# Fitting an antibody to the strands of a Sulfurimonas transporter

How can an antibody grip a surface that mixes negative charge with greasy side chains? On this site of a Sulfurimonas transporter, possibly a single domain of the protein, acidic residues lie among valines, leucines and isoleucines on strands and their connecting loops. A binder has to cover nonpolar surface without leaving charges stranded.

The target sequence is: MSTITAKVAAIQTVQNLHVVHFTCNESTLGMMSLELPKALTRNTEVLLTCKPTAIAIAKNLQGELSHANQLHVMVHSIEVGELLSVVVLQFHDDILESIITSDSLKRMQLHVGESVIALIKSSDLSLKEILS

The starting antibody Fv is: VH: QVQLVQSGAEVKETGESLNISCKVSGNSATDLRASWVRQMPGNGLEWMGRIRPSAFILNYRPSFQGHVTISADKSTSTAYLQWRSLKASDTAMYYCARLEIVRNPSSGAPVHVFIWGQGTMVTVSS VL: EIVMTQSPLTLPVTPGAPASISCRSSQSLDDIPGGDLLDWYLQKPGQSPQLLIYLISNRLSGVPDRFSGSGSGTDFTLKISRVEAEDVGVYYCMQVGYYVDFGQGTRLEIK

Here is the predicted structure of the unmutated complex.
């Protein structure tokens, strides 16, 4: 699973729904969750996680997307399979892995060293660990 | 730090089956992935294939497909290389290896490096 | 499948002399998704291979600056500006793509 180190900037709650905003290297991240640990408060450092199959990749994006998390990343490496491929993405000091179809890899002509956008919905971002 | 520990050396006869193992431990062991590399006596390195169950990757070099079986057990973080019927030409050193991302200490840049097991010597006699 | 062809296969060198090892791929690495992973490994006797150069030209930390890599497309080169006794071993170029393809190896020897 991919991990991102971040700090809680704000928590908004309605009933049992929580929308958490984080800061990470001048970027902002958003997470929605139906449960939060009571220890999670403003300025808490955390480790966030996302399933590799939930990380989409975009390049030459035109228009707007509802994905709350649009991360500027670099393609670090690619592991090619027959049907699926793993694209390793570098986000500052963190490594993210995205699983896409090998057909999409070919169609997008992804190459190592290329700058792309990683897309993660707020519902696909999860709390892995409280660090502080 | 990922570590790969292989099963011990094997002395076998032609026609016997064999299963050698590679246990992966360390920070990333739960995302099991491994390659198998053959080195025949006095010869170079030959990549045989790789497995990564989480991404449904199982790639064989065509010359090895059908001759060996590569498999994995995620619950024990162990990869396997298997023969149904050994031949004398299977005598070789077999390495498991994992392409891992590490940081170059001088630049901090991510680097792909094979992390190698210690090797398993397989000797097949008639 | 990409064939990586090294030359020479045996390279005897006088201590202090330069050495050059060629690696040629059967197709341009520019045309392969993920194919930019062209590395150079050294296998010393009785040891597992160890990385020297990654991504064509980058030295791993701790590798002496007498080692350099270059190339593009189908043609890649490892150079040693001044060979030392500790440089003895077999040098492999390696490409990662759908397969992992090693060159045949170049055995560096001190004459």

Numbering runs sequentially along each chain, with no antibody scheme. All structures and binding effects here are computed, and none has been tested experimentally. Each mutant is made from, and compared with, the incumbent, the best design so far.

## 1. Heavy-chain p.Pro110Glu

Heavy-chain Pro110, in CDR-H3, rests against target His76 and Gln90. Is p.Pro110Glu a predicted improvement over the incumbent?

No, it is a step backward. Glu110 keeps both contacts, reaches target Ile95 and hydrogen-bonds to His76 through backbone, but heavy-chain Arg103 loses its hydrogen bond to the target's Asp93 backbone. A carboxylate may be unwelcome beside nonpolar Ile95 and acidic Asp93.

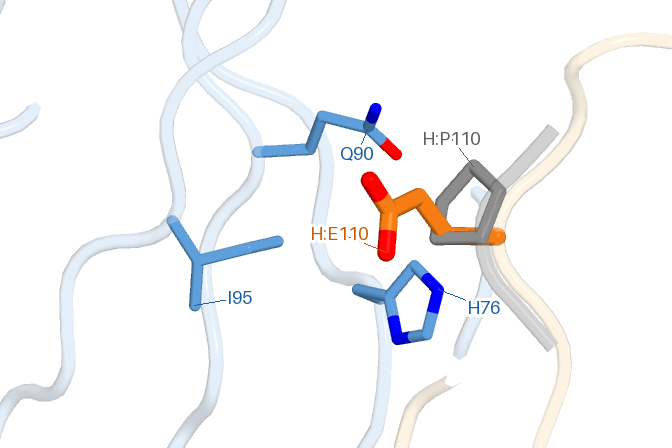
Heavy-chain p.Pro110Glu with target His76, Gln90 and Ile95, showing the old side chain in gray, the new in orange and target residues in blue. The close-ups each come from a single predicted structure, whose polar contacts are dashed; the text goes by what most predictions agree on, which may be fewer bonds.

## 2. Heavy-chain p.Pro110Phe

The incumbent still has proline against target His76 and Gln90. Would swapping it for the p.Pro110Phe mutant improve predicted binding?

Yes, and this mutant becomes the incumbent. Phe110 makes the same backbone hydrogen bond and touches target His76, Gln90, Asp93 and Ile95, although heavy-chain Ile101 leaves His76. Since glutamate also made that bond, the advantage probably comes from a broad, uncharged ring covering the patch.

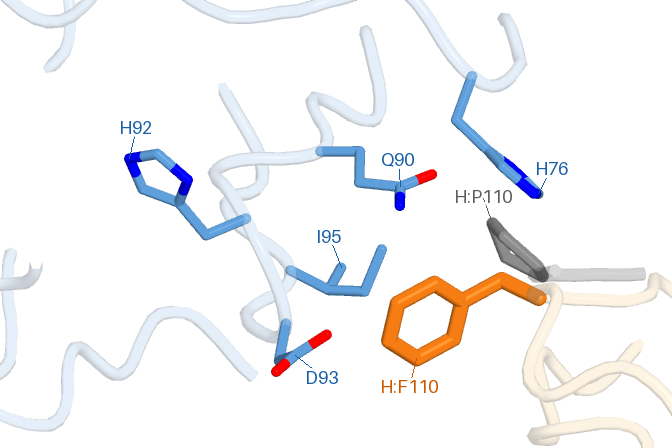
Heavy-chain p.Pro110Phe with target His76, Gln90, His92, Asp93 and Ile95.

## 3. Heavy-chain p.Ile57Thr

Heavy-chain Ile57, in CDR-H2, lies against target Glu79 and Gly81. How does p.Ile57Thr alter modeled recognition?

Recognition worsens sharply. Thr57 holds no stable contact with the target. Threonine keeps isoleucine's branching but is shorter and more polar, so it probably cannot cover the surface beside the glycine.

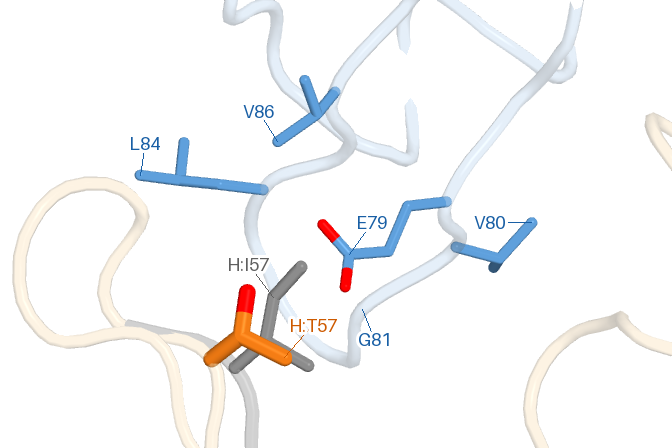
Heavy-chain p.Ile57Thr with target Glu79, Val80, Gly81, Leu84 and Val86.

## 4. Heavy-chain p.Ala55Met

Heavy-chain Ala55, in CDR-H2, only grazes target Leu84, Val86 and Ile99. Does predicted binding survive p.Ala55Met intact?

No, it weakens. Met55 packs against target Pro52, Val86 and Ile99, and heavy-chain Arg33 gains a salt bridge to Glu97. However, heavy-chain Arg50, Arg52 and Ile57 lose their packing against target Glu79, Val86 and Gly81, respectively. The longer side chain seems to make room for itself at its neighbors' expense.

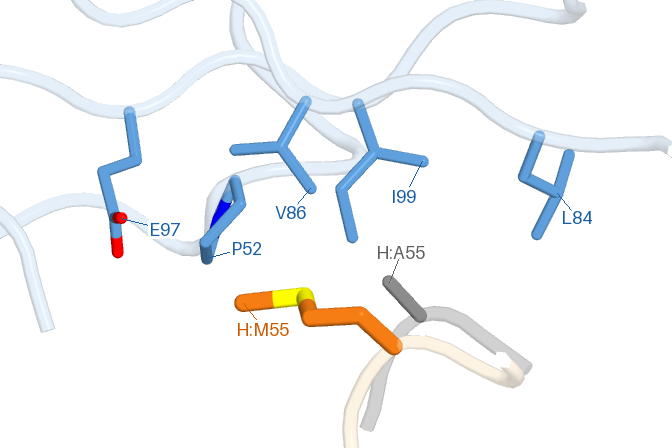
Heavy-chain p.Ala55Met with target Pro52, Leu84, Val86, Glu97 and Ile99.

## 5. Light-chain p.Gly34Lys

Light-chain Gly34, in CDR-L1, brushes target Ile78, Leu110 and Val112. Would p.Gly34Lys be a predicted gain or loss for binding?

Neither one, and the incumbent stays. Lys34 merely skims target Val112 and Gly113, while light-chain Tyr98 loses contact with Gly81. The lysine finds no acidic partner and probably remains mostly in water.

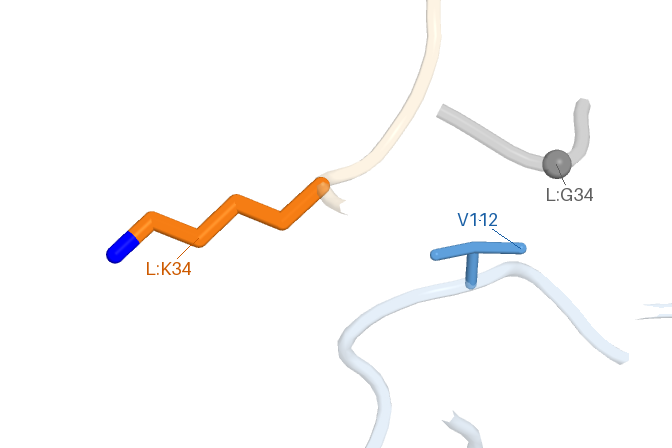
Light-chain p.Gly34Lys with target Val112, the old binder overlaid on the new pose.

## 6. Light-chain p.Gly35Ser

The neighboring light-chain Gly35 has only a glancing contact with target Val112. Is p.Gly35Ser expected to improve on the incumbent's binding?

No, it is on par and is not kept. Ser35 touches Val112 just as lightly, suggesting that a small polar group is tolerated here but has little to do.

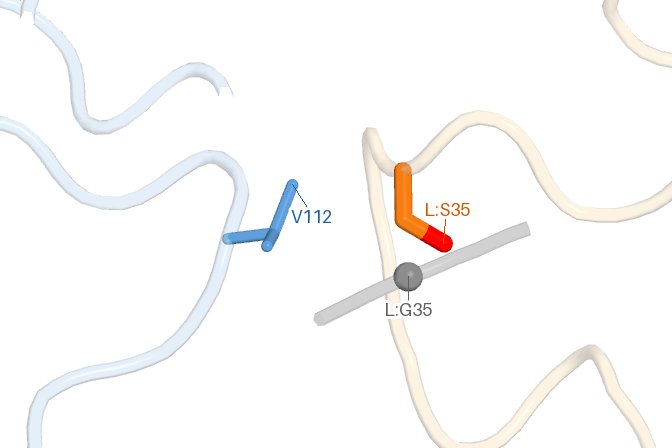
Light-chain p.Gly35Ser with target Val112, the old binder overlaid on the new pose.

## 7. Heavy-chain p.Arg103Glu

In the incumbent, CDR-H3 residue Arg103 forms a salt bridge with target Asp93 and hydrogen-bonds to its backbone. Would switching to p.Arg103Glu improve modeled binding?

No, it is a setback. Glu103 makes no lasting target contact. Reversing the charge removes both interactions and probably adds repulsion from Asp93.

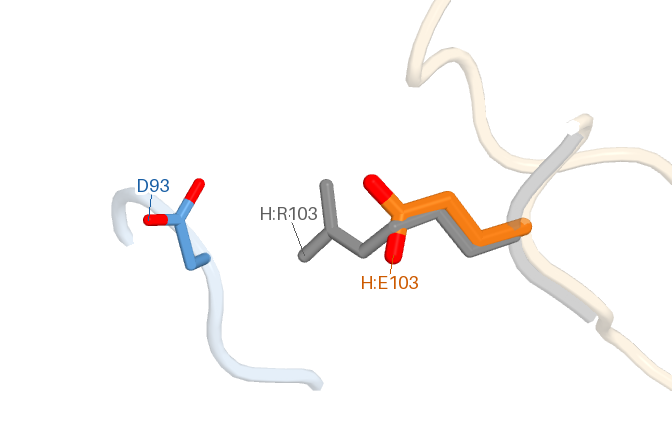
Heavy-chain p.Arg103Glu with target Asp93.

## 8. Heavy-chain p.Phe110Trp

Heavy-chain Phe110 covers target His76, Gln90, Asp93 and Ile95, with a backbone hydrogen bond to His76. How does p.Phe110Trp alter predicted recognition?

Recognition is essentially unchanged, so phenylalanine stays. Trp110 retains all these contacts except the one with Asp93. The patch appears to accept either aromatic ring, with no reward for extra size.

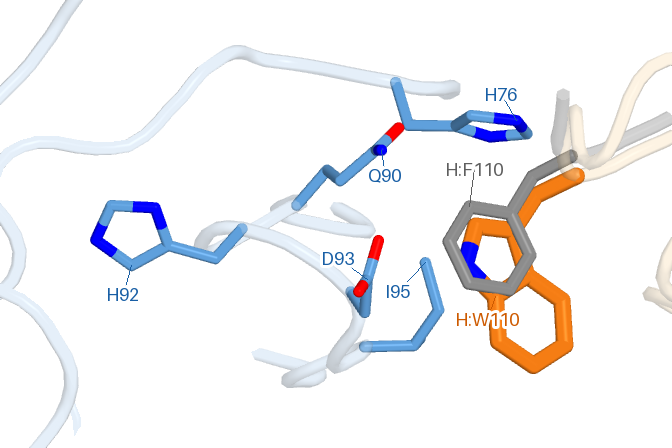
Heavy-chain p.Phe110Trp with target His76, Gln90, His92, Asp93 and Ile95.

## 9. Heavy-chain p.Arg52His

Heavy-chain Arg52, in CDR-H2, forms salt bridges with target Glu79 and Glu97 and leans on Val86. Does modeled binding survive p.Arg52His intact?

Yes, it is about the same, and the incumbent stays. His52 gives up those interactions but packs against and hydrogen-bonds to Glu79, while heavy-chain Arg33 picks up a salt bridge to Glu97. Both acids still have partners, which may explain the tolerance.

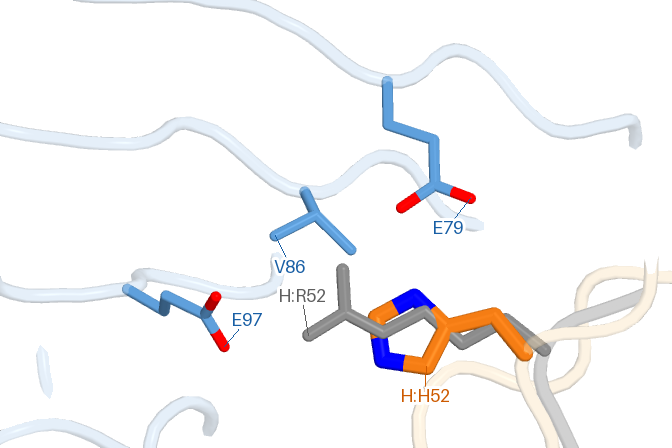
Heavy-chain p.Arg52His with target Glu79, Val86 and Glu97.

## 10. Heavy-chain p.Asn59Asp

Heavy-chain Asn59, in CDR-H2, hydrogen-bonds to the backbone of target Val80. Would p.Asn59Asp be a gain or a loss for predicted binding?

A large loss. The mutant cannot be placed reliably on the target, so its contacts are unknown. Asparagine's amide can donate a hydrogen bond to a backbone carbonyl, whereas aspartate's carboxylate cannot. Repulsion from target Glu79 and Glu82 may add to the cost.

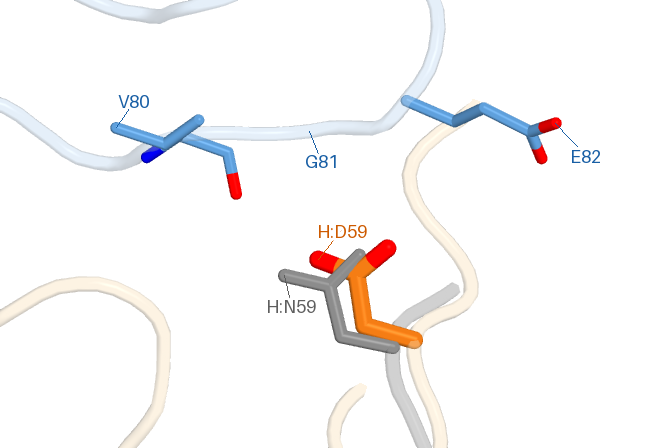
Heavy-chain p.Asn59Asp with target Val80, Gly81 and Glu82, the mutant overlaid on the earlier design's pose.

## 11. Heavy-chain p.Ile57Leu

Heavy-chain Ile57 still contacts target Glu79 and Gly81. Is p.Ile57Leu a predicted improvement over the incumbent?

No, it is a step backward. Leu57 keeps Glu79 but loses Gly81. Leucine matches isoleucine in size and greasiness but branches farther from the backbone. Together with the larger loss for threonine, this suggests that both nonpolar bulk and shape matter.

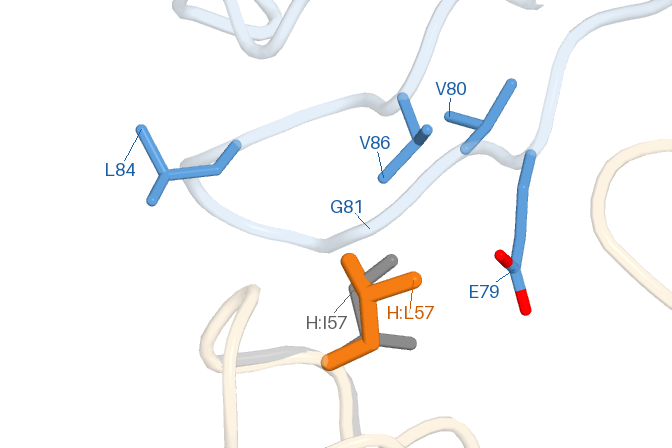
Heavy-chain p.Ile57Leu with target Glu79, Val80, Gly81, Leu84 and Val86.

## 12. Heavy-chain p.His112Asn

Heavy-chain His112, in CDR-H3, packs against and hydrogen-bonds to target Ser77. Would replacing the incumbent with the p.His112Asn mutant improve computed binding?

Yes, and it becomes the incumbent, carrying p.Pro110Phe forward. Asn112 hydrogen-bonds to target His76 instead, while heavy-chain Phe110 loses both its packing and its backbone bond there. The smaller amide may let the loop settle more comfortably, but the contacts alone do not explain the gain.

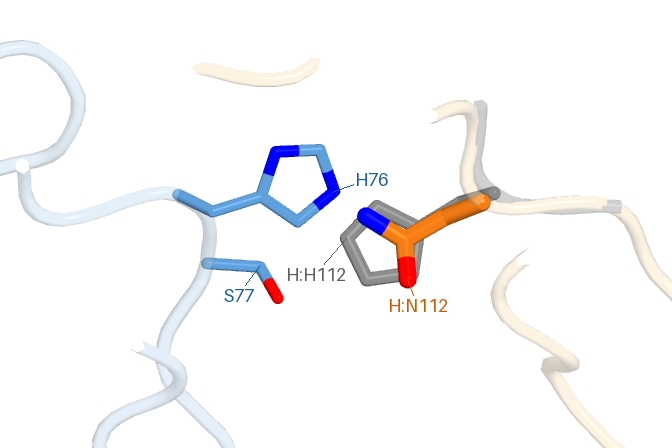
Heavy-chain p.His112Asn with target His76 and Ser77.

## 13. Heavy-chain p.Asn104Asp

Heavy-chain Asn104, in CDR-H3, has no persistent target contact. How does p.Asn104Asp alter modeled recognition?

Recognition stays about the same, and the substitution is not kept. Asp104 also stays clear of the target. The same chemical change was costly at heavy-chain position 59, but here there is no hydrogen bond to the target to lose.

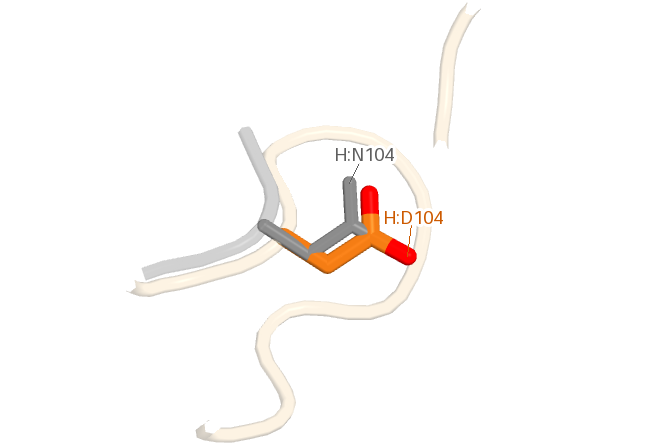
Heavy-chain p.Asn104Asp, with no target residue near enough to draw.

## 14. Light-chain p.Asp30Val

Light-chain Asp30, in CDR-L1, makes no consistent contact with the target. Is binding expected to survive p.Asp30Val intact?

Yes, though without a gain, so the incumbent stays. Val30 just grazes target His111, probably burying too little surface to matter.

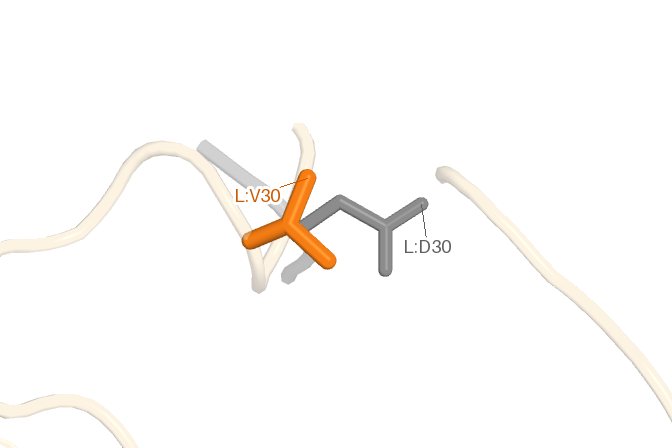
Light-chain p.Asp30Val, with no target residue near enough to draw.

## What this target wants from a binder

The best design carries heavy-chain p.Pro110Phe/p.His112Asn. It is predicted to bind far better than the starting antibody, with a confidently modeled interface.

Its sequence is: VH: QVQLVQSGAEVKETGESLNISCKVSGNSATDLRASWVRQMPGNGLEWMGRIRPSAFILNYRPSFQGHVTISADKSTSTAYLQWRSLKASDTAMYYCARLEIVRNPSSGAFVNVFIWGQGTMVTVSS VL: EIVMTQSPLTLPVTPGAPASISCRSSQSLDDIPGGDLLDWYLQKPGQSPQLLIYLISNRLSGVPDRFSGSGSGTDFTLKISRVEAEDVGVYYCMQVGYYVDFGQGTRLEIK

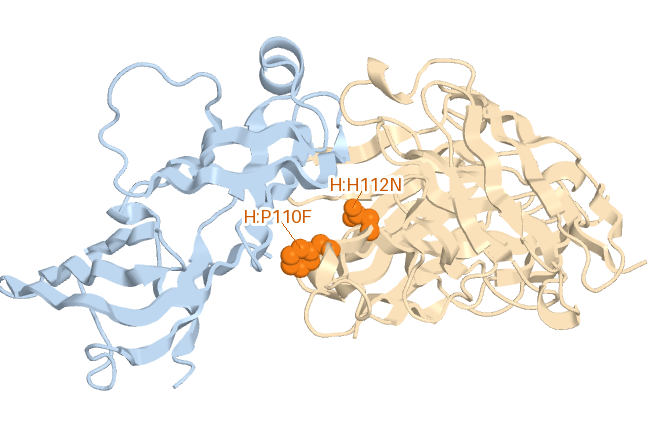
The final complex, with the target in pale blue, the binder in pale orange and the side chains changed by heavy-chain p.Pro110Phe/p.His112Asn as orange spheres.

The predictions favor an interface carried mainly by the heavy chain. In CDR-H3, they favor an aromatic ring at 110 over target Gln90, Asp93 and Ile95, asparagine at 112 bonding to His76, and arginine at 103 pairing with Asp93. Heavy-chain Ile101, never varied, adds packing against target Val88 and Ile95.

In CDR-H2, they favor isoleucine at 57 against target Glu79 and Gly81, asparagine at 59 for the Val80 backbone, and alanine over methionine at 55. Heavy-chain Arg50 and Arg52 pair with target Glu79, and Arg52 also reaches Glu97, although histidine is tolerated at 52. Light-chain Tyr98 packs against target Val80 and Gly81, and light-chain Asp36 against Val112, but the CDR-L1 substitutions tried make little difference.

The predictions disfavor acidic side chains at heavy-chain 59, 103 and 110, a shorter or differently branched residue at 57, and added bulk that disturbs neighboring contacts.